# Designing a minibinder for a Flavobacteriaceae thioredoxin family protein

The target was a thioredoxin family protein from Flavobacteriaceae.

Target sequence: MTPKIIQTEEEYKEVIENNDSVLIYFGTQSCGVSESMEEKVYGLIEEKFPKIKFFYVNINFSPKITATYNAFSEPTVLVYFSGKEYVRKSRHFGLFELENAIERIYNIFY

Starting minibinder sequence: MELEKALKDLLELYKIYMELQGEEFDEEKLKKDVEDIQEDAGMNEEEKIELALFLIKVVAKKIERQQ

All structures and binding effects described here were computed, and only experiments could confirm them.

## Around the target's Tyr86 and Ile108

The first candidate carried Y14R+L51F. The binder's Tyr14, in helix 1, grazed the target's Asn107 and Ile108, while Leu51, in helix 3, rested against the target's Tyr86. Predicted affinity fell. Arg14 formed hydrogen bonds to the backbone of Asn107 and Ile108, and Phe51 still met Tyr86, but the binder's Asp40 switched its salt bridge from the target's Lys89 to Arg104. The new bonds evidently did not outweigh the other changes.

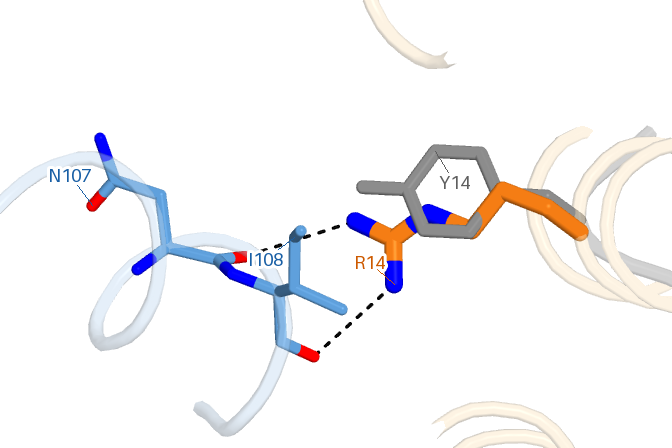
Y14R is shown beside Asn107 and Ile108, with the old side chain gray, the new one orange and target residues blue. The close-ups each come from a single predicted structure, whose polar contacts are dashed; only those that persist from model to model count as bonds in the text.

F25Y+L51F paired the same substitution opposite the target's Tyr86 with one at the binder's Phe25, a loop residue without lasting target contact. This candidate was predicted to bind worse than the starting design. Tyr25 made no steady contact either, Phe51 lay against Tyr86, and Asp40 again traded Lys89 for Arg104. A rigid aromatic ring may fit this spot less comfortably than leucine.

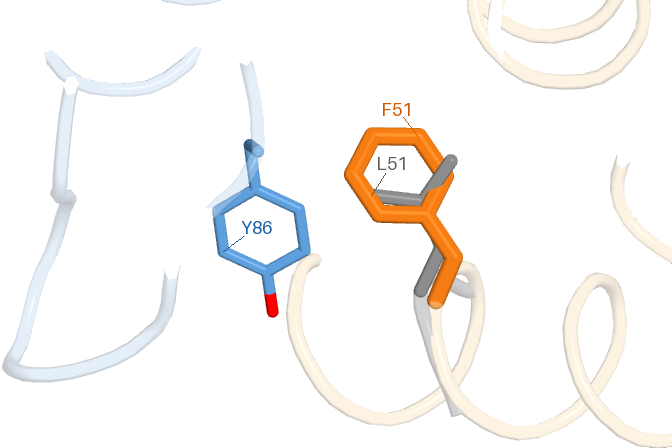
L51F is shown with the target's Tyr86.

In L51F+I63V, the leucine facing the target's Tyr86 was replaced along with the binder's Ile63, a helix 3 residue clear of the target. The pair was expected to hurt binding. Val63 stayed out of contact, Phe51 met Tyr86, and Asp40 made the same switch. The same result with three different partners pointed to L51F, although it was never tested alone. The starting design remained the current lead.

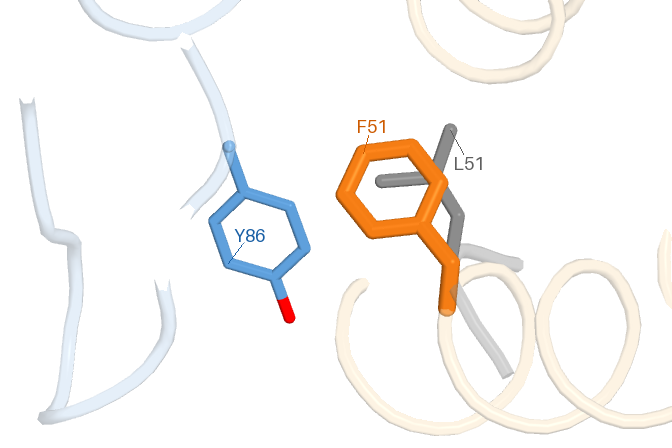
L51F is shown opposite the target's Tyr86.

## The target's Arg104 and C-terminal end

D33W+D36Q+K62V changed three charged binder residues. In helix 2, Asp33 brushed the target's Arg104, and Asp36 lay against it and formed a salt bridge. In helix 3, Lys62 hydrogen-bonded to the backbone of the target's Tyr110. Predicted affinity dropped sharply, and the candidate could not be placed reliably on the target. Valine cannot form lysine's side-chain hydrogen bond, glutamine cannot form a salt bridge, and tryptophan adds considerable bulk, so any of them could have contributed.

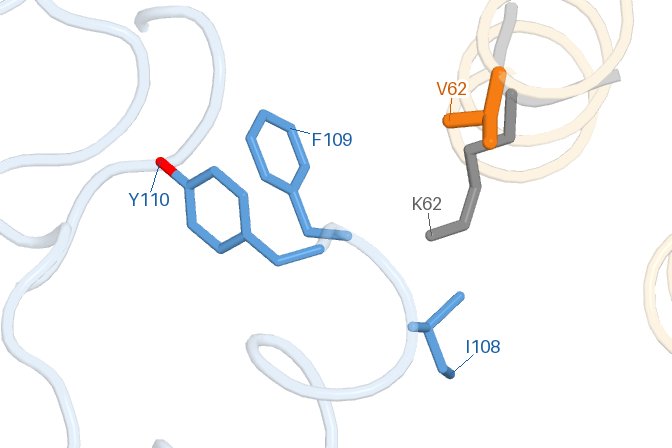
K62V, laid onto the earlier design's pose, is shown with the target's Ile108, Phe109 and Tyr110.

I16K+Q21K+D36M replaced the binder's Asp36, the salt-bridge partner of the target's Arg104, together with Ile16 and Gln21, helix 1 residues lacking steady target contacts. This candidate was predicted to bind better and became the current lead. Met36 lay against Arg104 without a salt bridge, while neither lysine engaged the target. Arginine's hydrocarbon stem and flat charged group can both accommodate a flexible nonpolar neighbor. That may explain the gain, though the lysines could share the credit.

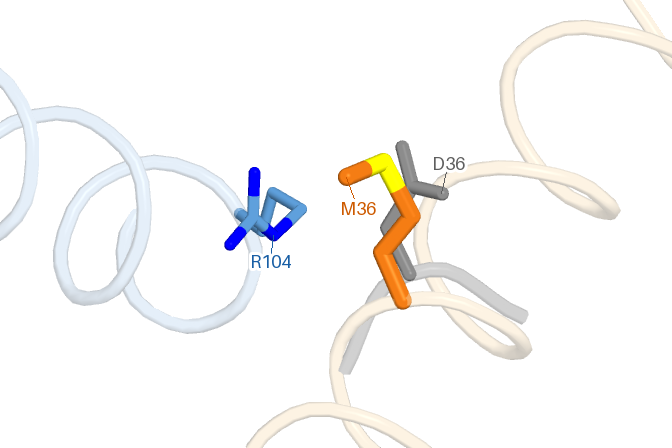
D36M is shown beside the target's Arg104.

Next came L30F+E50D. The binder's Leu30, in helix 2, nestled against the target's Ile108, and Glu50, in helix 3, just reached the target's Lys84. Binding was predicted to be much worse than for the current lead, and no dependable binding position emerged. Phenylalanine might crowd a space suited to leucine, while aspartate keeps glutamate's charge but shortens its reach.

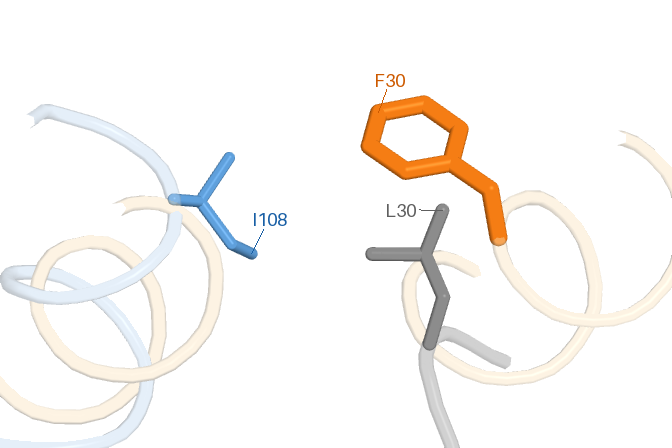
L30F, laid onto the earlier design's pose, is shown with the target's Ile108.

Q38M+K57E altered the binder's Gln38 in helix 2 and Lys57 in helix 3, neither of which had a steady partner on the target. Predicted affinity rose, and the current lead took on both mutations. Met38 and Glu57 also made no lasting contact, so the interface offered no direct explanation. An effect on the binder's own helices or overall charge was possible.

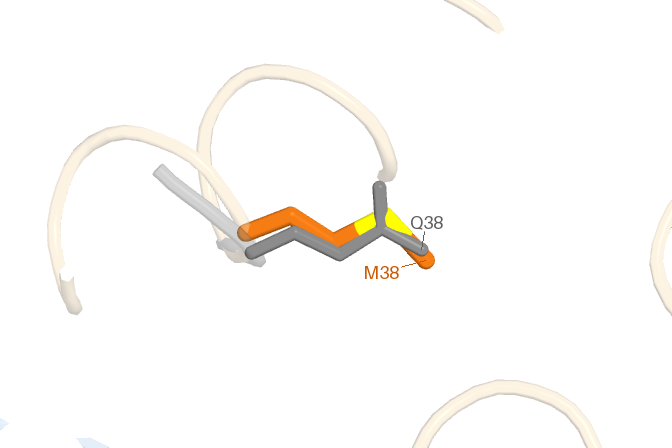
Q38M is shown with no target residue close enough to be drawn.

## The surface around the target's Asn107 and Ile108

Y14R+L51F was then tried in the current lead, where the binder's Tyr14 still skimmed the target's Asn107 and Ile108, and Leu51 still met Tyr86. The pair was again expected to hurt. Arg14 bonded to the backbone of Asn107 and Ile108, and Phe51 kept the Tyr86 contact. The binder's Asp40 also lost a close approach to the target's like-charged Glu97. These changes looked favorable, so the contacts did not account for the decline.

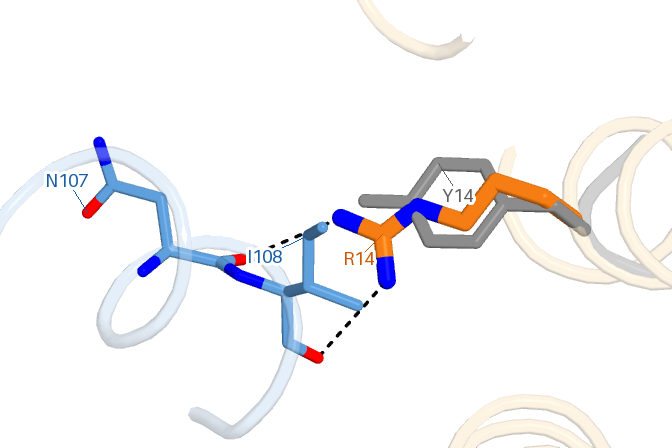
Y14R is shown with the target's Asn107 and Ile108.

Y14R+F25Y+L51F made those same replacements opposite the target's Asn107, Ile108 and Tyr86, and also changed the binder's noncontacting Phe25. This time predicted affinity fell far below that of the current lead. Arg14 and Phe51 made the same contacts as before, and Tyr25 made no steady ones. The binder's Asp40 left the target's Lys89 and Glu97 for Arg104, Lys62 gained a hydrogen bond to the backbone of Phe109, and Phe54 lost touch with Phe81. Only F25Y separated this candidate from the previous one, suggesting that in this background the added hydroxyl disturbed the fit indirectly.

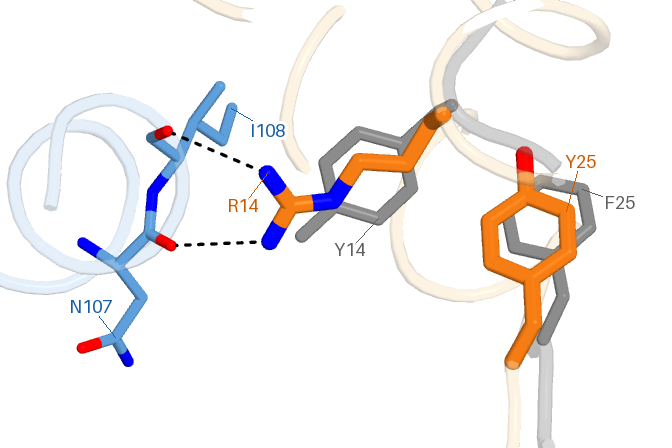
Y14R and F25Y are shown with the target's Asn107 and Ile108.

Y14L+A41K+K62R involved all three binder helices. Tyr14 lightly touched the target's Asn107 and Ile108, and Ala41 lightly touched Tyr86. In the current lead, Lys62 hydrogen-bonded to the backbone of the target's Ile108 and leaned on Tyr110. The combination was expected to hurt badly, and its placement on the target was uncertain. Lysine at 41 might need more room than alanine leaves, and arginine at 62 keeps the charge but changes the hydrogen-bond geometry. Neither effect could be separated from Y14L.

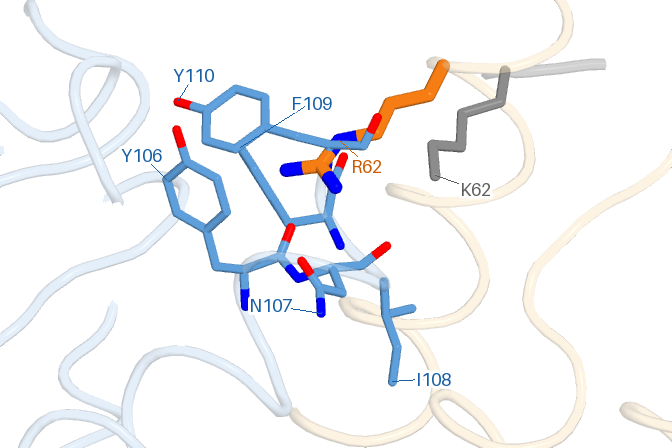
K62R, laid onto the earlier design's pose, is shown with the target's Tyr106, Asn107, Ile108, Phe109 and Tyr110.

## The binder's first two helices and the target's Arg104

Y17E+K31I replaced the binder's Tyr17 in helix 1 and Lys31 in helix 2, both without steady target contacts. These mutations were expected to help, and they were carried forward into the current lead. Neither new side chain engaged the target, but the binder's Glu50 now formed a salt bridge with the target's Lys84. A small adjustment of the helices might have brought those charges together, although the contribution of each mutation was unknown.

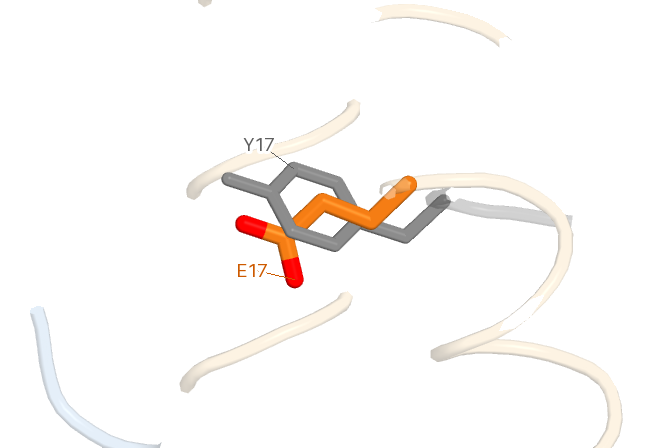
Y17E is shown with no target residue near enough to appear.

K21Q+M36E+E57K returned the binder's noncontacting positions 21 and 57 to their starting residues and put an acid in place of Met36, which lay along the target's Arg104. The candidate was predicted to bind far worse. Glu36 still touched Arg104 but formed no salt bridge, and Gln21 and Lys57 stayed clear of the target. This was consistent with nonpolar contact being more useful than negative charge at position 36, though the two reversions may also have mattered.

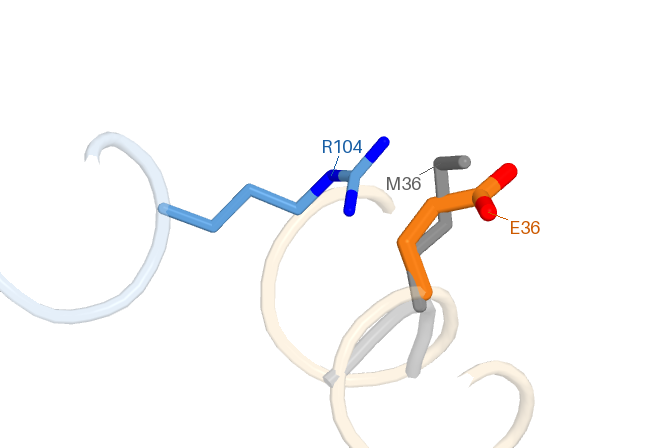
M36E is shown beside the target's Arg104.

## The target's hydrophobic patch and its charged rim

In the current lead, the binder's Leu30, Asp33 and Leu51 rested against the target's Ile108, Arg104 and Tyr86, respectively. L30K+D33M+L51K changed all three. Predicted affinity fell steeply, with no trustworthy arrangement of the complex. Lysines in place of the two leucines would bring charges against largely nonpolar surfaces, where shedding water is costly. Met33 would also remove a negative charge from beside Arg104.

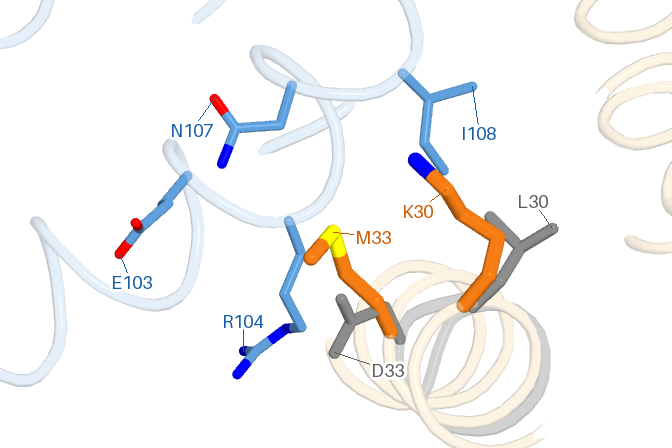
L30K and D33M, laid onto the earlier design's pose, are shown with the target's Glu103, Arg104, Asn107 and Ile108.

L30N+D40E+V58E altered the binder's Leu30 against the target's Ile108, Asp40 in its salt bridge with Lys89, and Val58 of helix 3 against Phe109. Much worse binding was predicted, and the way the candidate would sit on the target was unresolved. Asparagine and glutamate are poor partners for the nonpolar Ile108 and Phe109, which seemed the likeliest cause. The milder lengthening at position 40 could not be judged separately.

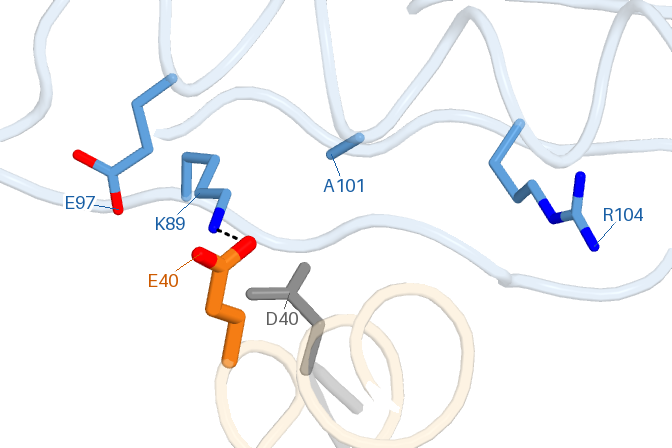
D40E is shown with the target's Lys89, Glu97, Ala101 and Arg104.

V34I+L55K changed two binder residues facing the target's Ile108: Val34 in helix 2 only grazed it, whereas Leu55 in helix 3 pressed against it. The pair was expected to hurt greatly, and no reliable bound structure was obtained. Isoleucine adds just one carbon to valine, so the charge introduced at position 55 was the stronger suspect, though crowding at 34 could not be excluded.

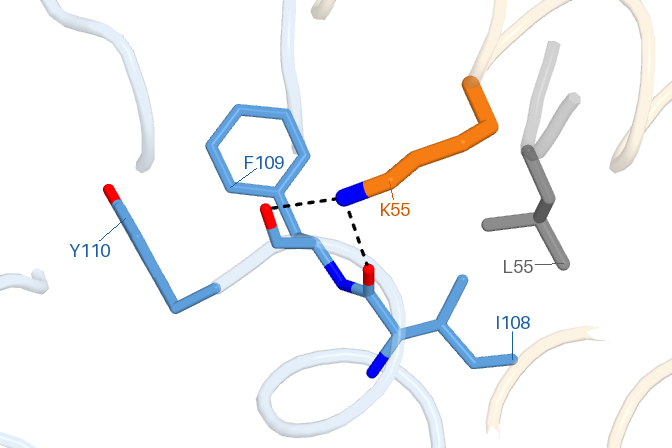
L55K is shown with the target's Ile108, Phe109 and Tyr110.

L30K+D33Y+V58E replaced the binder's Leu30, Asp33 and Val58, the neighbors of the target's Ile108, Arg104 and Phe109, respectively. Relative to the current lead, predicted affinity fell a long way, and the binding position was again in doubt. Charges at 30 and 58 probably spoiled the nonpolar contact surface, while tyrosine at 33 exchanged a small acid for a bulky ring beside the arginine.

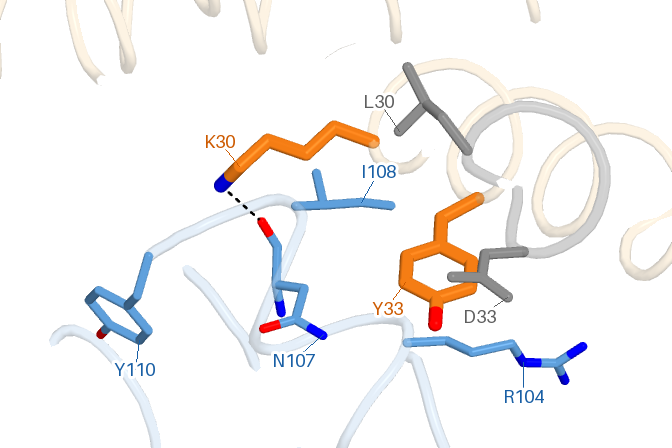
D33Y and L30K are shown with the target's Arg104, Asn107, Ile108 and Tyr110.

E50M+K62Y acted on the binder's helix 3, where Glu50 formed a salt bridge with the target's Lys84 and Lys62 hydrogen-bonded to the backbone of Ile108. This candidate was predicted to bind much worse, without a well-defined position on the target. Methionine cannot form the salt bridge, and a stiff tyrosine may not reach the backbone as lysine did, so two polar anchors could have been lost together.

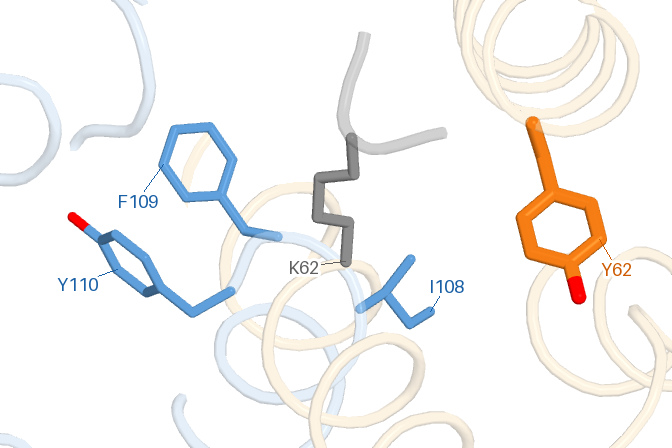
K62Y, laid onto the earlier design's pose, is shown with the target's Ile108, Phe109 and Tyr110.

## The whole interface

The best design was the lead carrying I16K+Y17E+Q21K+K31I+D36M+Q38M+K57E. It was predicted to bind far better than the starting design, and its interface was modelled with confidence. Among its mutated residues, only Met36 made steady contact with the target.

Final minibinder sequence: MELEKALKDLLELYKKEMELKGEEFDEEKLIKDVEMIMEDAGMNEEEKIELALFLIEVVAKKIERQQ

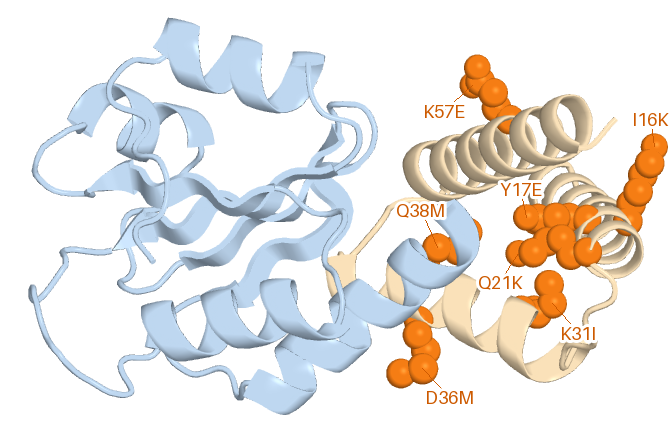
The final complex is shown with the target pale blue, the binder pale orange and the side chains that differ from the start as orange spheres.

The predictions favored a nonpolar face built from the binder's helices 2 and 3. Leu30 and Leu55 covered the target's Ile108, Ile37 met Arg104 and Ile105, and Val58 met Phe109. Leu51 and the loop residue Met43 lay against the target's Tyr86, while the binder's Phe54 spanned Phe81, Ser82, Tyr86 and Phe109. Positions 37, 43 and 54 were never varied, so their importance was inferred from contacts alone.

Around that face, the predictions favored Asp33 and a flexible, nonpolar Met36 beside the target's Arg104. They also favored keeping the binder's Asp40 and Glu50 as acidic partners for the target's Lys89 and Lys84, and Lys62 as a hydrogen-bond donor to the target's C-terminal backbone.

Because mutations always came in groups, the warnings about individual positions remained inferences. The predictions argued against charged or polar side chains at binder positions 30, 51, 55 and 58, phenylalanine at 30 or 51, larger residues at 33, and replacing Lys62. Overall, they favored preserving the hydrophobic center and its polar anchors while making changes at the rim and away from the target.